# Substitutions at the interface of a minibinder with dihydrolipoamide acetyltransferase

The surface of dihydrolipoamide acetyltransferase covered by this 73-residue minibinder is formed from helices, loops and a short stretch of strand, and mixes methionine and aromatic side chains with charged ones. All structures and binding outcomes described here are computational predictions, not experimental measurements.

Target sequence: METVKLRATPAARALARRLGVKLTNVTGTGYKGRIHRDDIAGFNYEEKIHVSPLARRIAEEHDIELKGIRGSGHNHKIMKEDVLQLISDPQIKEMLTRDKLAEPTAPPRPAAASQQPAAPATPATAKAATPAASPAPAGLAGSTETVPMTQMRKIISKRMMESYFGIPSFIQTWEVDMTNLLALRKQLIEPIKEKTGKKLTVTDLISVAVVKTLMKHKQINASLNKEGTEITYHNYVNLGMAVGMEEGLLVPVVKNADRMNLSEFVVALKDLTERTFSKKLLPDEQAGSTFSISNLGMYGVDEFTAIINQPNAAILSVASTQERIVPINGEAVVRPIMKISLTSDHRIIDGLTAARFMTDLKALLENPMTLLI

Starting binder: SRQERRLMVILPKAYFVGNDDEEQLREAGKGLREFAEEGGEFDEDDLARSLRLIFEDQGDEFDEERFRELLHE

In silico complex, binder last:
């Protein structure tokens, strides 16, 4: 009920998800039961803040404002340990208890959060949310543990350092109205399932749109040698898809994706991702990308940016789709909005070049019938 | 935690593979029940909320009651 054609802001959907409550159980003050209904249900719950009951009590006891704070728990839930860490630092506690004379301190902006490596699809679980929340095992309270990095982690660390410090990168972030793409997906689920046995995802459609757009924008699909003296233009697209794993990050590569129709792409990506999760991905299936996508939409990220996967010239960050109020013909309308960010190597790609690519990609995602041609 | 590590596999797999298969949901539930029998704890409400986010990101409706039934089958 709550999720079907719901006229809710992304924040309203986040509240419902956080609390596990159907909106039909809530009498609200918002437009058509939107976010503001939580003031009435919020007399049982505070302001759509995703927080455990214990964490809420501790914050109330210490007069801590939780608005604008993202927790370390699942789906950014504020846990007991998050609040305890906040009050354990007197400087931070003072900032959070000062009344709202300054504009609220928002959670780290998506740009700041997007400085986190596109590499780890596991950063959400690598956050120090849970170990600090749980009682330490006997004998480990207050101690530290030092462990050596795994070989995989060492390789990732070196590559990320080389990319971050070696590439003068810049970022453009764009909003995409997902209305038509979500509708197209619903129409295609059954035909694709019949033809391939696989379920079509939004990621599949975004990926095909990216592939088609890359074929028109050679500089975005290019590679630069290590010396920074030779540019390789690819007349094909090998699409890397960053996938977070328990052990780190893997980037399966859909080779020659420009030669695939939608059904073929769905099969290829699904095979690679299934084998990634079953740890059967071959080493050569992780190499040779010409462009990479990092998708963290499953974690509700508003926006983020990624570190370029060398020798690629660019990487696309795909955040979650959230309901937002946007003006259409002068009227406030609720639409499913997704933010995408392109991180580009400025040695190869100028601002106009990136903007032309993102303009075309946005147009295709918003009018996706041509993905079928 | 062990719960978070399992969710790190379940949630991305559901997101990238499109896990609306009731058999896959039953298998996940079986694994979580086995985890609980070993003395582990997991928050069923947090799992349901996370899966709802995935379904909604795809434009899909999430039937929480059906999910909870499958989880315990």
């Amino acid at each position: 009920m709550e999720t079907v054609k719901l006229r809710a802001t992304p924040a309203a959907r986040a509240l419902a998800r956080r609390l596990g409550v159907k909106l039909t159980n809530v009498t609200g003050t918002g437009y058509k039961g939107r976010i503001h209904r939580d003031d009435i249900a919020g007399f049982n719950y505070e302001e759509k803040i995703h927080v455990s009951p214990l964490a809420r009590r501790i914050a109330e006891e210490h007069d801590i404002e939780l608005k604008g704070i993202r927790g370390s728990g699942h789906n950014h839930k504020i846990m007991k340990e998050d609040v305890l860490q906040l009050i354990s630092d007197p400087q931070i506690k003072e900032m959070l208890t000062r009344d709202k004379l300054a504009e609220p301190t928002a959670p780290p902006r998506p740009a700041a959060a997007s400085q986190q490596p596109a590499a780890p699809a596991t950063p959400a679980t690598a956050k120090a949310a849970t170990p600090a929340a749980s009682p330490a095992p006997a004998g480990l309270a207050g101690s530290t543990e030092t462990v050596p990095m795994t070989q995989m982690r060492k390789i990732i660390s070196k590559r990320m350092m080389e990319s971050y410090f070696g590439i003068p990168s810049f970022i453009q972030t764009w909003e995409v109205d997902m209305t038509n793409l979500l509708a197209l997906r619903k129409q295609l689920i059954e035909p694709i399932k019949e033809k391939t046995g696989k379920k079509l995802t939004v990621t599949d459609l975004i990926s095909v749109a990216v592939v088609k757009t890359l074929m028109k924008h050679k500089q975005i699909n290019a590679s630069l040698n290590k010396e920074g003296t030779e540019i390789t233009y690819h007349n094909y697209v090998n699409l890397g898809m960053a996938v977070g794993m328990e052990e780190g990050l893997l980037v399966p590569v859909v080779k020659n994706a420009d030669r695939m129709n939608l059904s073929e792409f769905v099969v290829a990506l699904k095979d690679l991702t299934e084998r990634t999760f079953s740890k059967k991905l071959l080493p050569d299936e992780q190499a040779g990308s010409t462009f990479s996508i990092s998708n963290l939409g499953m974690y509700g990220v508003d926006e983020f940016t990624a570190i370029i996967n060398q020798p690629n010239a660019a990487i696309l960050s795909v955040a979650s789709t959230q309901e937002r109020i946007v003006p259409i013909n002068g009227e406030a309308v609720v639409r499913p909005i997704m933010k995408i960010s392109l991180t580009s190597d400025h040695r190869i790609i100028d601002g106009l070049t990136a903007a032309r690519f993102m303009t075309d990609l946005k147009a295709l995602l918003e009018n996706p019938m041509t993905l079928l041609i | 935690s062990r719960q978070e590590r399992r969710l790190m596999v379940i949630l991305p797999k559901a997101y990238f593979v499109g896990n609306d298969d009731e058999e896959q949901l039953r298998e996940a539930g079986k694994g979580l029940r086995e985890f609980a029998e070993e003395g582990g704890e997991f928050d069923e409400d947090d799992l349901a909320r996370s899966l709802r986010l995935i379904f909604e990101d795809q434009g899909d409706e999430f039937d929480e009651e059906r999910f909870r039934e499958l989880l315990h089958e």

Initially, the binder's first helix rests against target Phe277 and Met298, while its third helix and the following loop reach target Arg185 and Val202. Each trial modifies the baseline, meaning the best design so far. Residues numbered above 73 always belong to the target.

## 1. Gly18→Val and Asp60→Gln

Against the baseline, Gly18→Val with Asp60→Gln is predicted to give a poorer binder. Both positions lie in loops: Gly18 grazes the target, while Asp60 forms salt bridges with target Arg185 and Lys199. The variant has no reliable modelled placement, so lost charge and crowding by valine are only possible explanations.

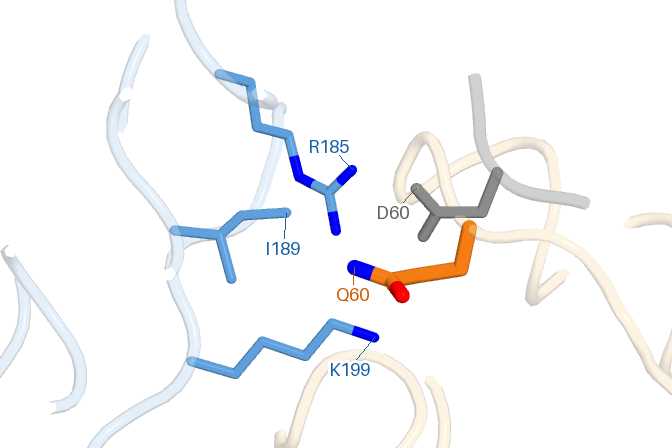
Asp60→Gln overlaid on the earlier pose, with the old side chain gray, the new one orange, and target Arg185, Ile189 and Lys199 blue. In every panel, a dashed line is a polar contact in that particular model; only those that persist from model to model count as bonds in the text.

## 2. Met8→Thr and Asp20→Gln

The Met8→Thr, Asp20→Gln variant is expected to bind less tightly than the baseline. Met8, in the first helix, only brushes target Met245, whereas loop residue Asp20 pairs with target Lys199. Neutral glutamine cannot preserve that salt bridge, a plausible cost, although the new contacts are uncertain.

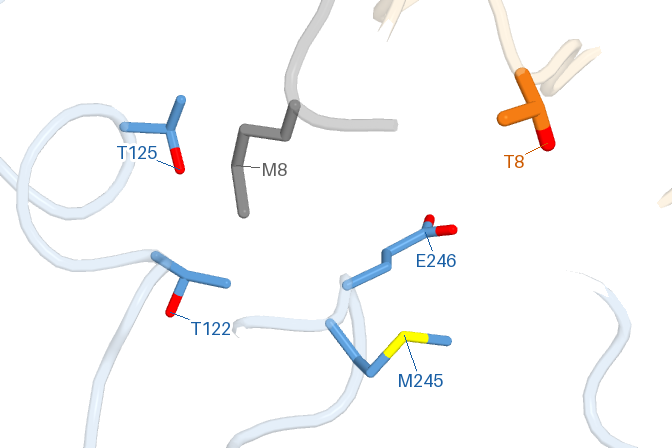
Met8→Thr overlaid on the earlier pose, with target Met245 and Glu246.

## 3. Ser50→Leu and Asp60→Ala

Ser50→Leu with Asp60→Ala is predicted to leave the binder less able to bind. Ser50, in the third helix, has no persistent target contact, while alanine removes the carboxylate that bridges target Arg185 and Lys199. Suspicion falls on position 60, but no dependable pose emerges to support it.

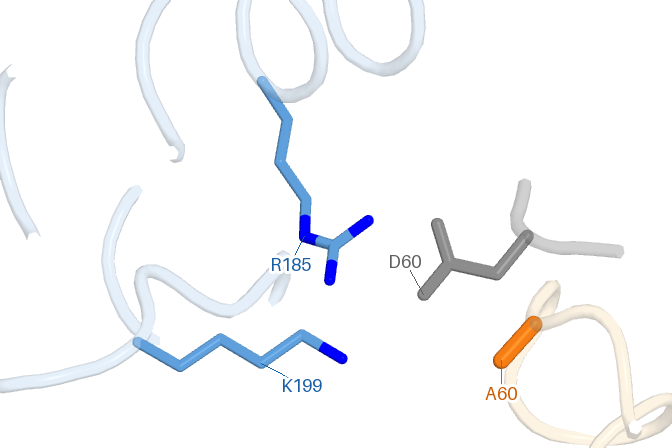
Asp60→Ala overlaid on the earlier pose, with target Arg185 and Lys199.

## 4. Lys13→Trp and Arg49→Tyr

Relative to the baseline, Lys13→Trp with Arg49→Tyr yields a poorer predicted binder. First-helix Lys13 lies against target Phe277, and third-helix Arg49 has no lasting partner on the target. A bulky indole may fit less readily than lysine's flexible chain, though the variant cannot be placed with confidence.

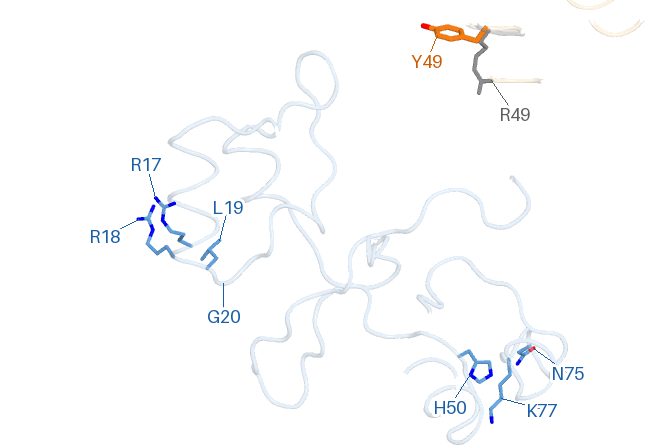
Arg49→Tyr, with target residues including Arg17, Arg18 and His50.

## 5. Arg5→Glu and Leu7→Ser

The Arg5→Glu, Leu7→Ser variant is expected to bind more weakly than the baseline. Of these first-helix residues, only Arg5 steadily engages the target, through packing and a salt bridge with Glu246. Charge reversal could turn attraction into repulsion, but the new arrangement is unresolved.

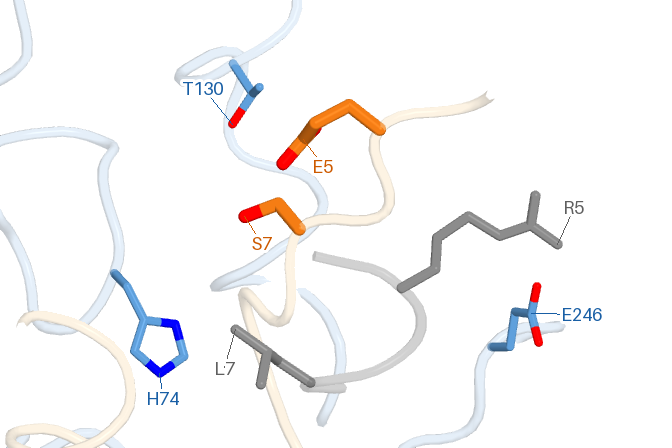
Arg5→Glu and Leu7→Ser overlaid on the earlier pose, with target His74, Thr130 and Glu246.

## 6. Glu27→Gln and Leu53→Arg

Glu27→Gln with Leu53→Arg is predicted to leave the binder far better able to bind. In the third helix, Leu53 scarcely reaches the target, whereas Arg53 lies against Tyr299 and Gly300, perhaps because of its greater length. As the binder shifts, Arg6 meets target Glu246, and Met8 gains packing and a backbone hydrogen bond with Tyr299. Pro12 loses target Phe277, and Tyr15 loses Asn295.

Position 27, in the second helix, makes no steady target contact in either form, but its contribution cannot be excluded. Both substitutions enter the baseline.

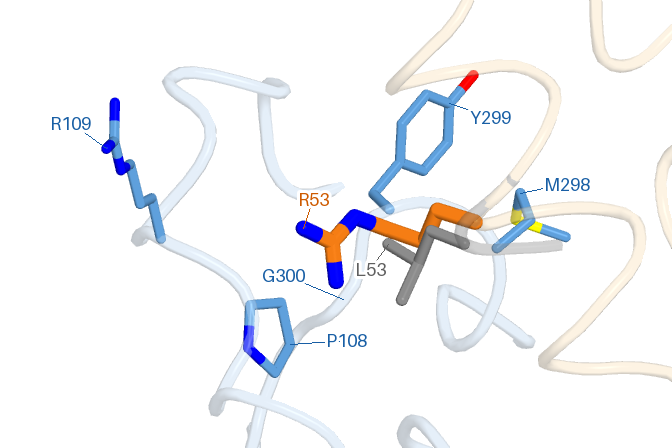
Leu53→Arg, with the old binder overlaid on the new pose beside target Met298, Tyr299 and Gly300.

## 7. Gln58→Glu and Asp60→Ala

Against the new baseline, Gln58→Glu with Asp60→Ala is predicted to give a far poorer binder. Third-helix Glu58 retains glutamine's hydrogen bonds with target Arg185 and Val202. Ala60, however, forfeits both salt bridges, and binder Asn19 leaves target Lys198 as the pose shifts. The lost charge pairing seems the likelier cause.

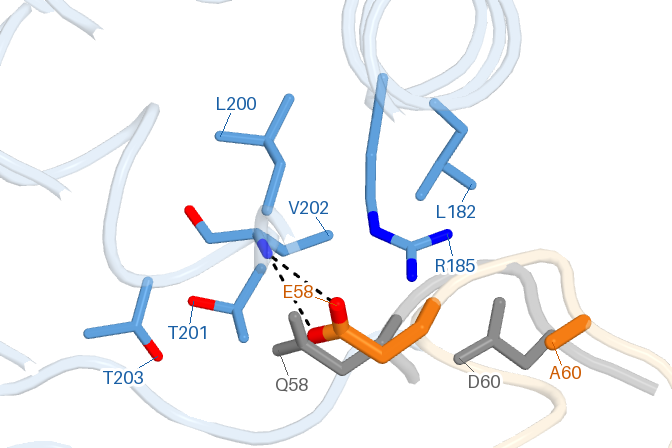
Gln58→Glu and Asp60→Ala, with the old binder overlaid on the new pose beside target Arg185, Thr201 and Val202.

## 8. Gln24→Lys and Gln58→Asn

The Gln24→Lys, Gln58→Asn variant is expected to bind much less tightly than the baseline. Second-helix position 24 exchanges a hydrogen bond with target Lys199 for a positive charge near Lys270. The shorter Asn58 no longer reaches the Val202 backbone, and the shifted binder loses its Tyr15 and Asn19 contacts with Arg185 and Lys198, respectively. Repulsion and reduced reach may both contribute.

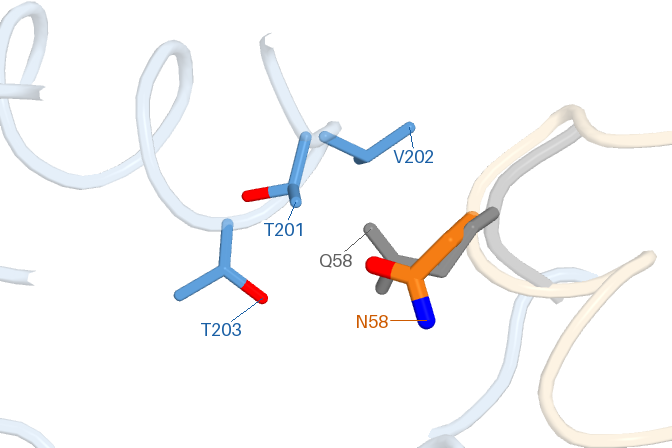
Gln58→Asn, with target Thr201, Val202 and Thr203.

## 9. Val9→Thr and Asp21→Glu

Val9→Thr with Asp21→Glu leaves predicted binding about the same, and neither is retained. In the first helix, threonine touches target Met245 as the similarly shaped valine does. Second-helix Glu21 loses aspartate's salt bridge with target Lys199, suggesting that this particular pairing is dispensable.

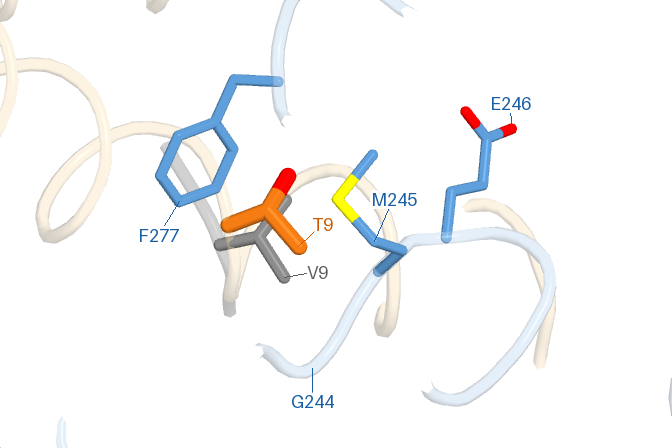
Val9→Thr, with target Gly244, Met245, Glu246 and Phe277.

## 10. Asp57→Ser and Gln58→Glu

Against the baseline, Asp57→Ser with Gln58→Glu is predicted to give an essentially unchanged binder. Third-helix Ser57 gives up packing against target Gly297 and a hydrogen bond to the Thr321 backbone, while Glu58 keeps its Val202 bond and adds a salt bridge with Arg185. Loss and gain may cancel, and the baseline stands.

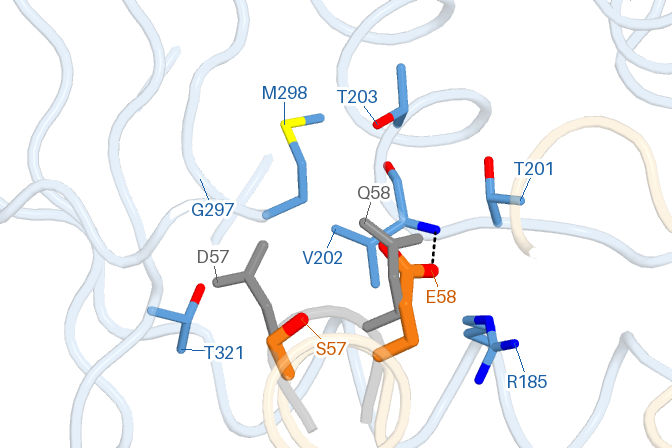
Asp57→Ser and Gln58→Glu, with target Arg185, Val202, Gly297 and Thr321.

## 11. Asp21→Glu and Gln58→Glu

The Asp21→Glu, Gln58→Glu variant is expected to bind about as tightly as the baseline and is not adopted. Position 21 again loses target Lys199, while Glu58 pairs with Arg185. Glu58 is thus tolerated in two variants that keep Asp60, which indirectly implicates Ala60 in trial 7.

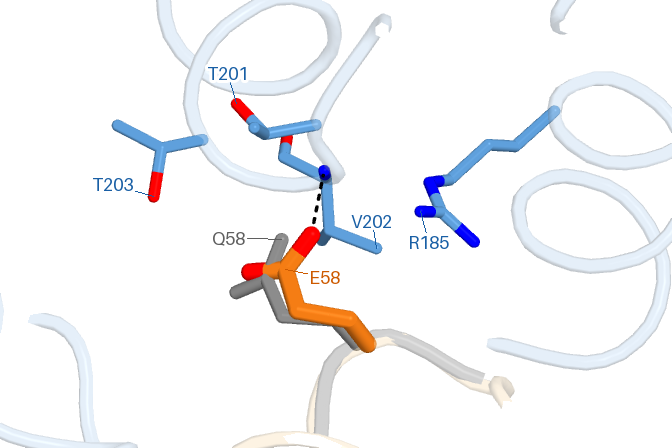
Gln58→Glu, with target Arg185, Thr201, Val202 and Thr203.

## 12. Pro12→Met and Gly18→Tyr

Pro12→Met with Gly18→Tyr is predicted to leave the binder better able to bind. Pro12 contacts target Met298 and Tyr299, whereas Met12 spans Phe277 and Met298. Tyr18 loses glycine's backbone hydrogen bond with target Lys270, but neighbouring Asn19 gains bonds to Lys270 and the Lys199 backbone. The shift also brings Arg2 against target Glu246, while Met8 loses its bond to Tyr299 and Gln58 its packing against Val202.

Methionine plausibly suits both the first helix and this nonpolar patch better than proline, although its effect is not isolated. Both substitutions are carried forward.

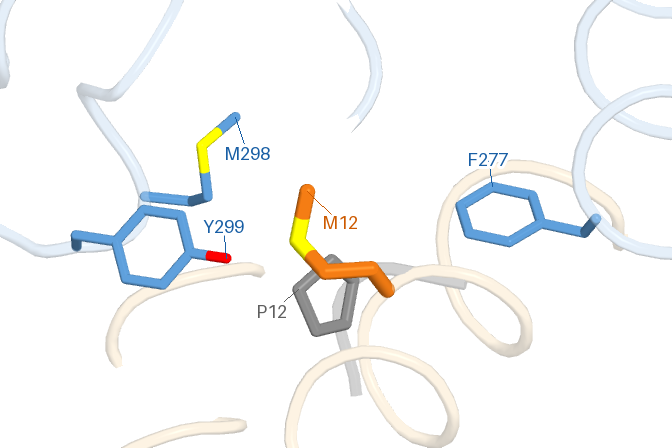
Pro12→Met, with target Phe277, Met298 and Tyr299.

## 13. Gln24→Glu and Arg53→Trp

Against this baseline, Gln24→Glu with Arg53→Trp gives a far poorer predicted binder. Gln24 hydrogen-bonds to target Lys199, and Arg53 extends along Met298, Tyr299 and Gly300. Rigid tryptophan may not follow that surface, but without a trustworthy pose the contacts cannot settle the cause.

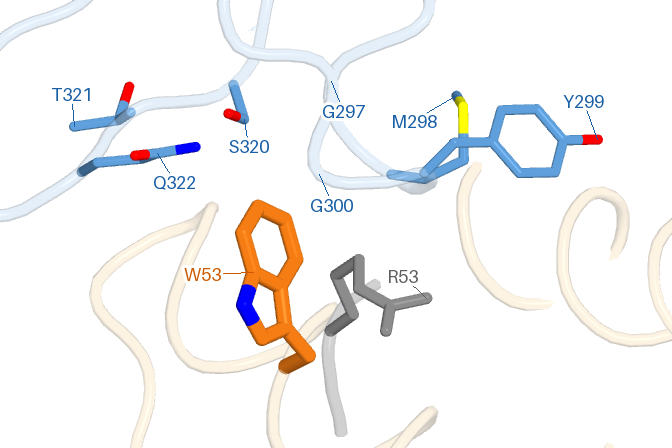
Arg53→Trp, with target Met298, Tyr299, Gly300 and Thr321.

## 14. Phe16→Asp and Gln58→Tyr

The Phe16→Asp, Gln58→Tyr variant is expected to bind far less tightly than the baseline. First-helix Asp16 touches target Thr273 in place of phenylalanine's partners, Thr201 and Met298. Tyr58 reaches Met298 but loses the hydrogen bonds to Val202 and Thr203, while binder Met12 and Asp57 part from Phe277 and Met298, respectively. Both nonpolar packing and polar anchoring appear to suffer.

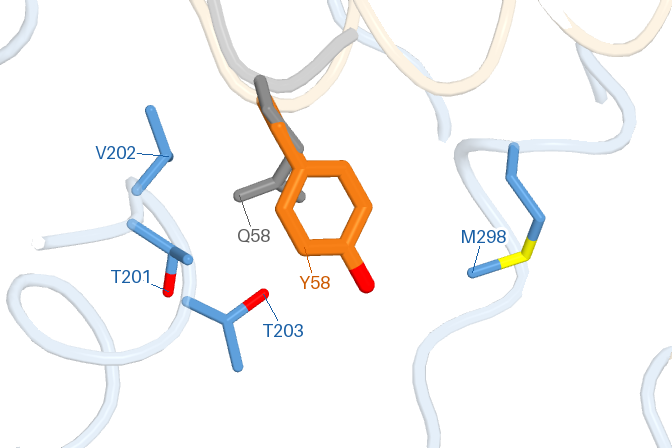
Gln58→Tyr, with target Thr201, Val202, Thr203 and Met298.

## 15. Gln58→Arg and Asp60→Ala

Gln58→Arg with Asp60→Ala is predicted to leave the binder much less able to bind. The pair replaces a hydrogen-bonding amide with a cation near target Arg185 and removes the acid that bridges Arg185 and Lys199. An electrostatic mismatch is plausible, although the variant's position remains undetermined.

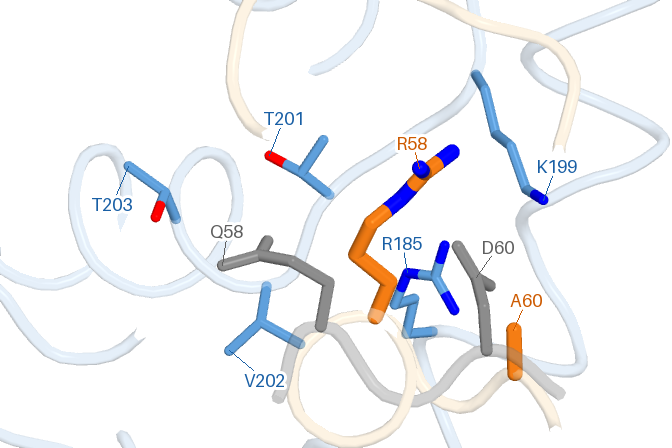
Gln58→Arg and Asp60→Ala, with target Arg185, Lys199 and Val202.

## 16. Phe16→Leu and Asp60→Gln

Against the baseline, Phe16→Leu with Asp60→Gln is predicted to give a poorer binder. Leu16 keeps target Met298 and exchanges Thr201 for Thr273 and Phe277. Gln60 still contacts Arg185 and Lys199, but without salt bridges. The shifted binder gains some packing elsewhere, while Met12 loses Phe277 and Arg53 loses Met298. Neutral contacts may be an inadequate replacement for charge pairing, though leucine could share responsibility.

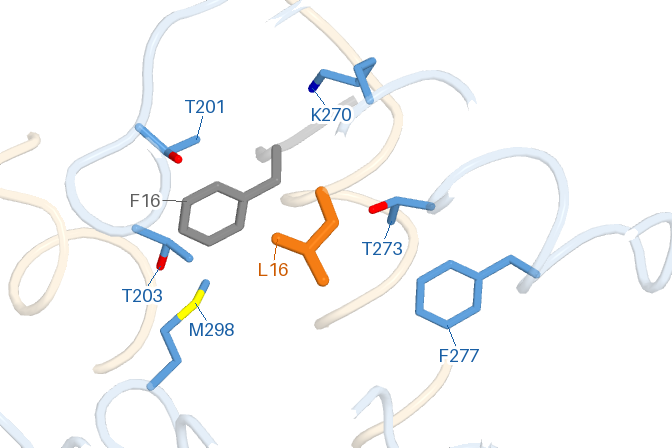
Phe16→Leu, with target Thr201, Thr273, Phe277 and Met298.

## The resulting design and the target's preferences

The best design, from trial 12, carries Pro12→Met, Gly18→Tyr, Glu27→Gln and Leu53→Arg, and is predicted to bind far better than the starting binder.

Final binder: SRQERRLMVILMKAYFVYNDDEEQLRQAGKGLREFAEEGGEFDEDDLARSLRRIFEDQGDEFDEERFRELLHE

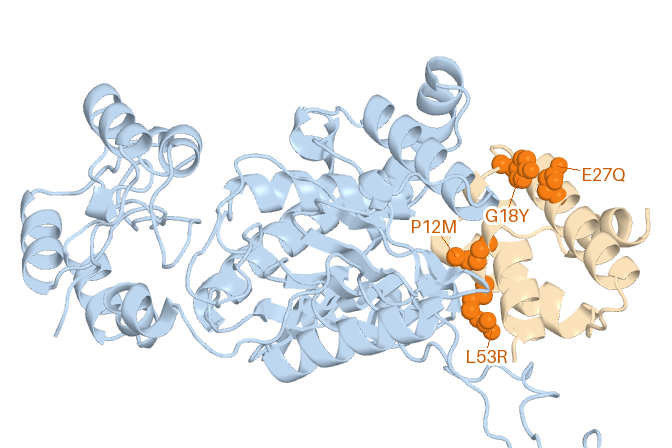
The final complex, with the target pale blue, the binder pale orange and side chains that differ from the start as orange spheres.

Because every trial pairs two substitutions, preferences at single positions remain inferences. Along the first helix, the predictions favor nonpolar side chains, Met12 and Phe16, over the patch formed by target Phe277 and Met298, with arginines at positions 2, 5 and 6 facing target Glu246. In the third helix, they favor a long, flexible arginine at 53 along target Tyr299 and Gly300, and glutamine or glutamate at 58 to hydrogen-bond with the Val202 backbone. The most consistent preference is for aspartate at 60, between target Arg185 and Lys199, since every variant lacking it fares worse.

Binder positions 9, 21 and 57 appear to tolerate modest changes. The predictions argue against neutralizing position 60, placing acids at 5 or 16, introducing tryptophan at 13 or 53, using a shorter or aromatic residue at 58, or directing positive charge from 24 or 58 toward the target's basic residues.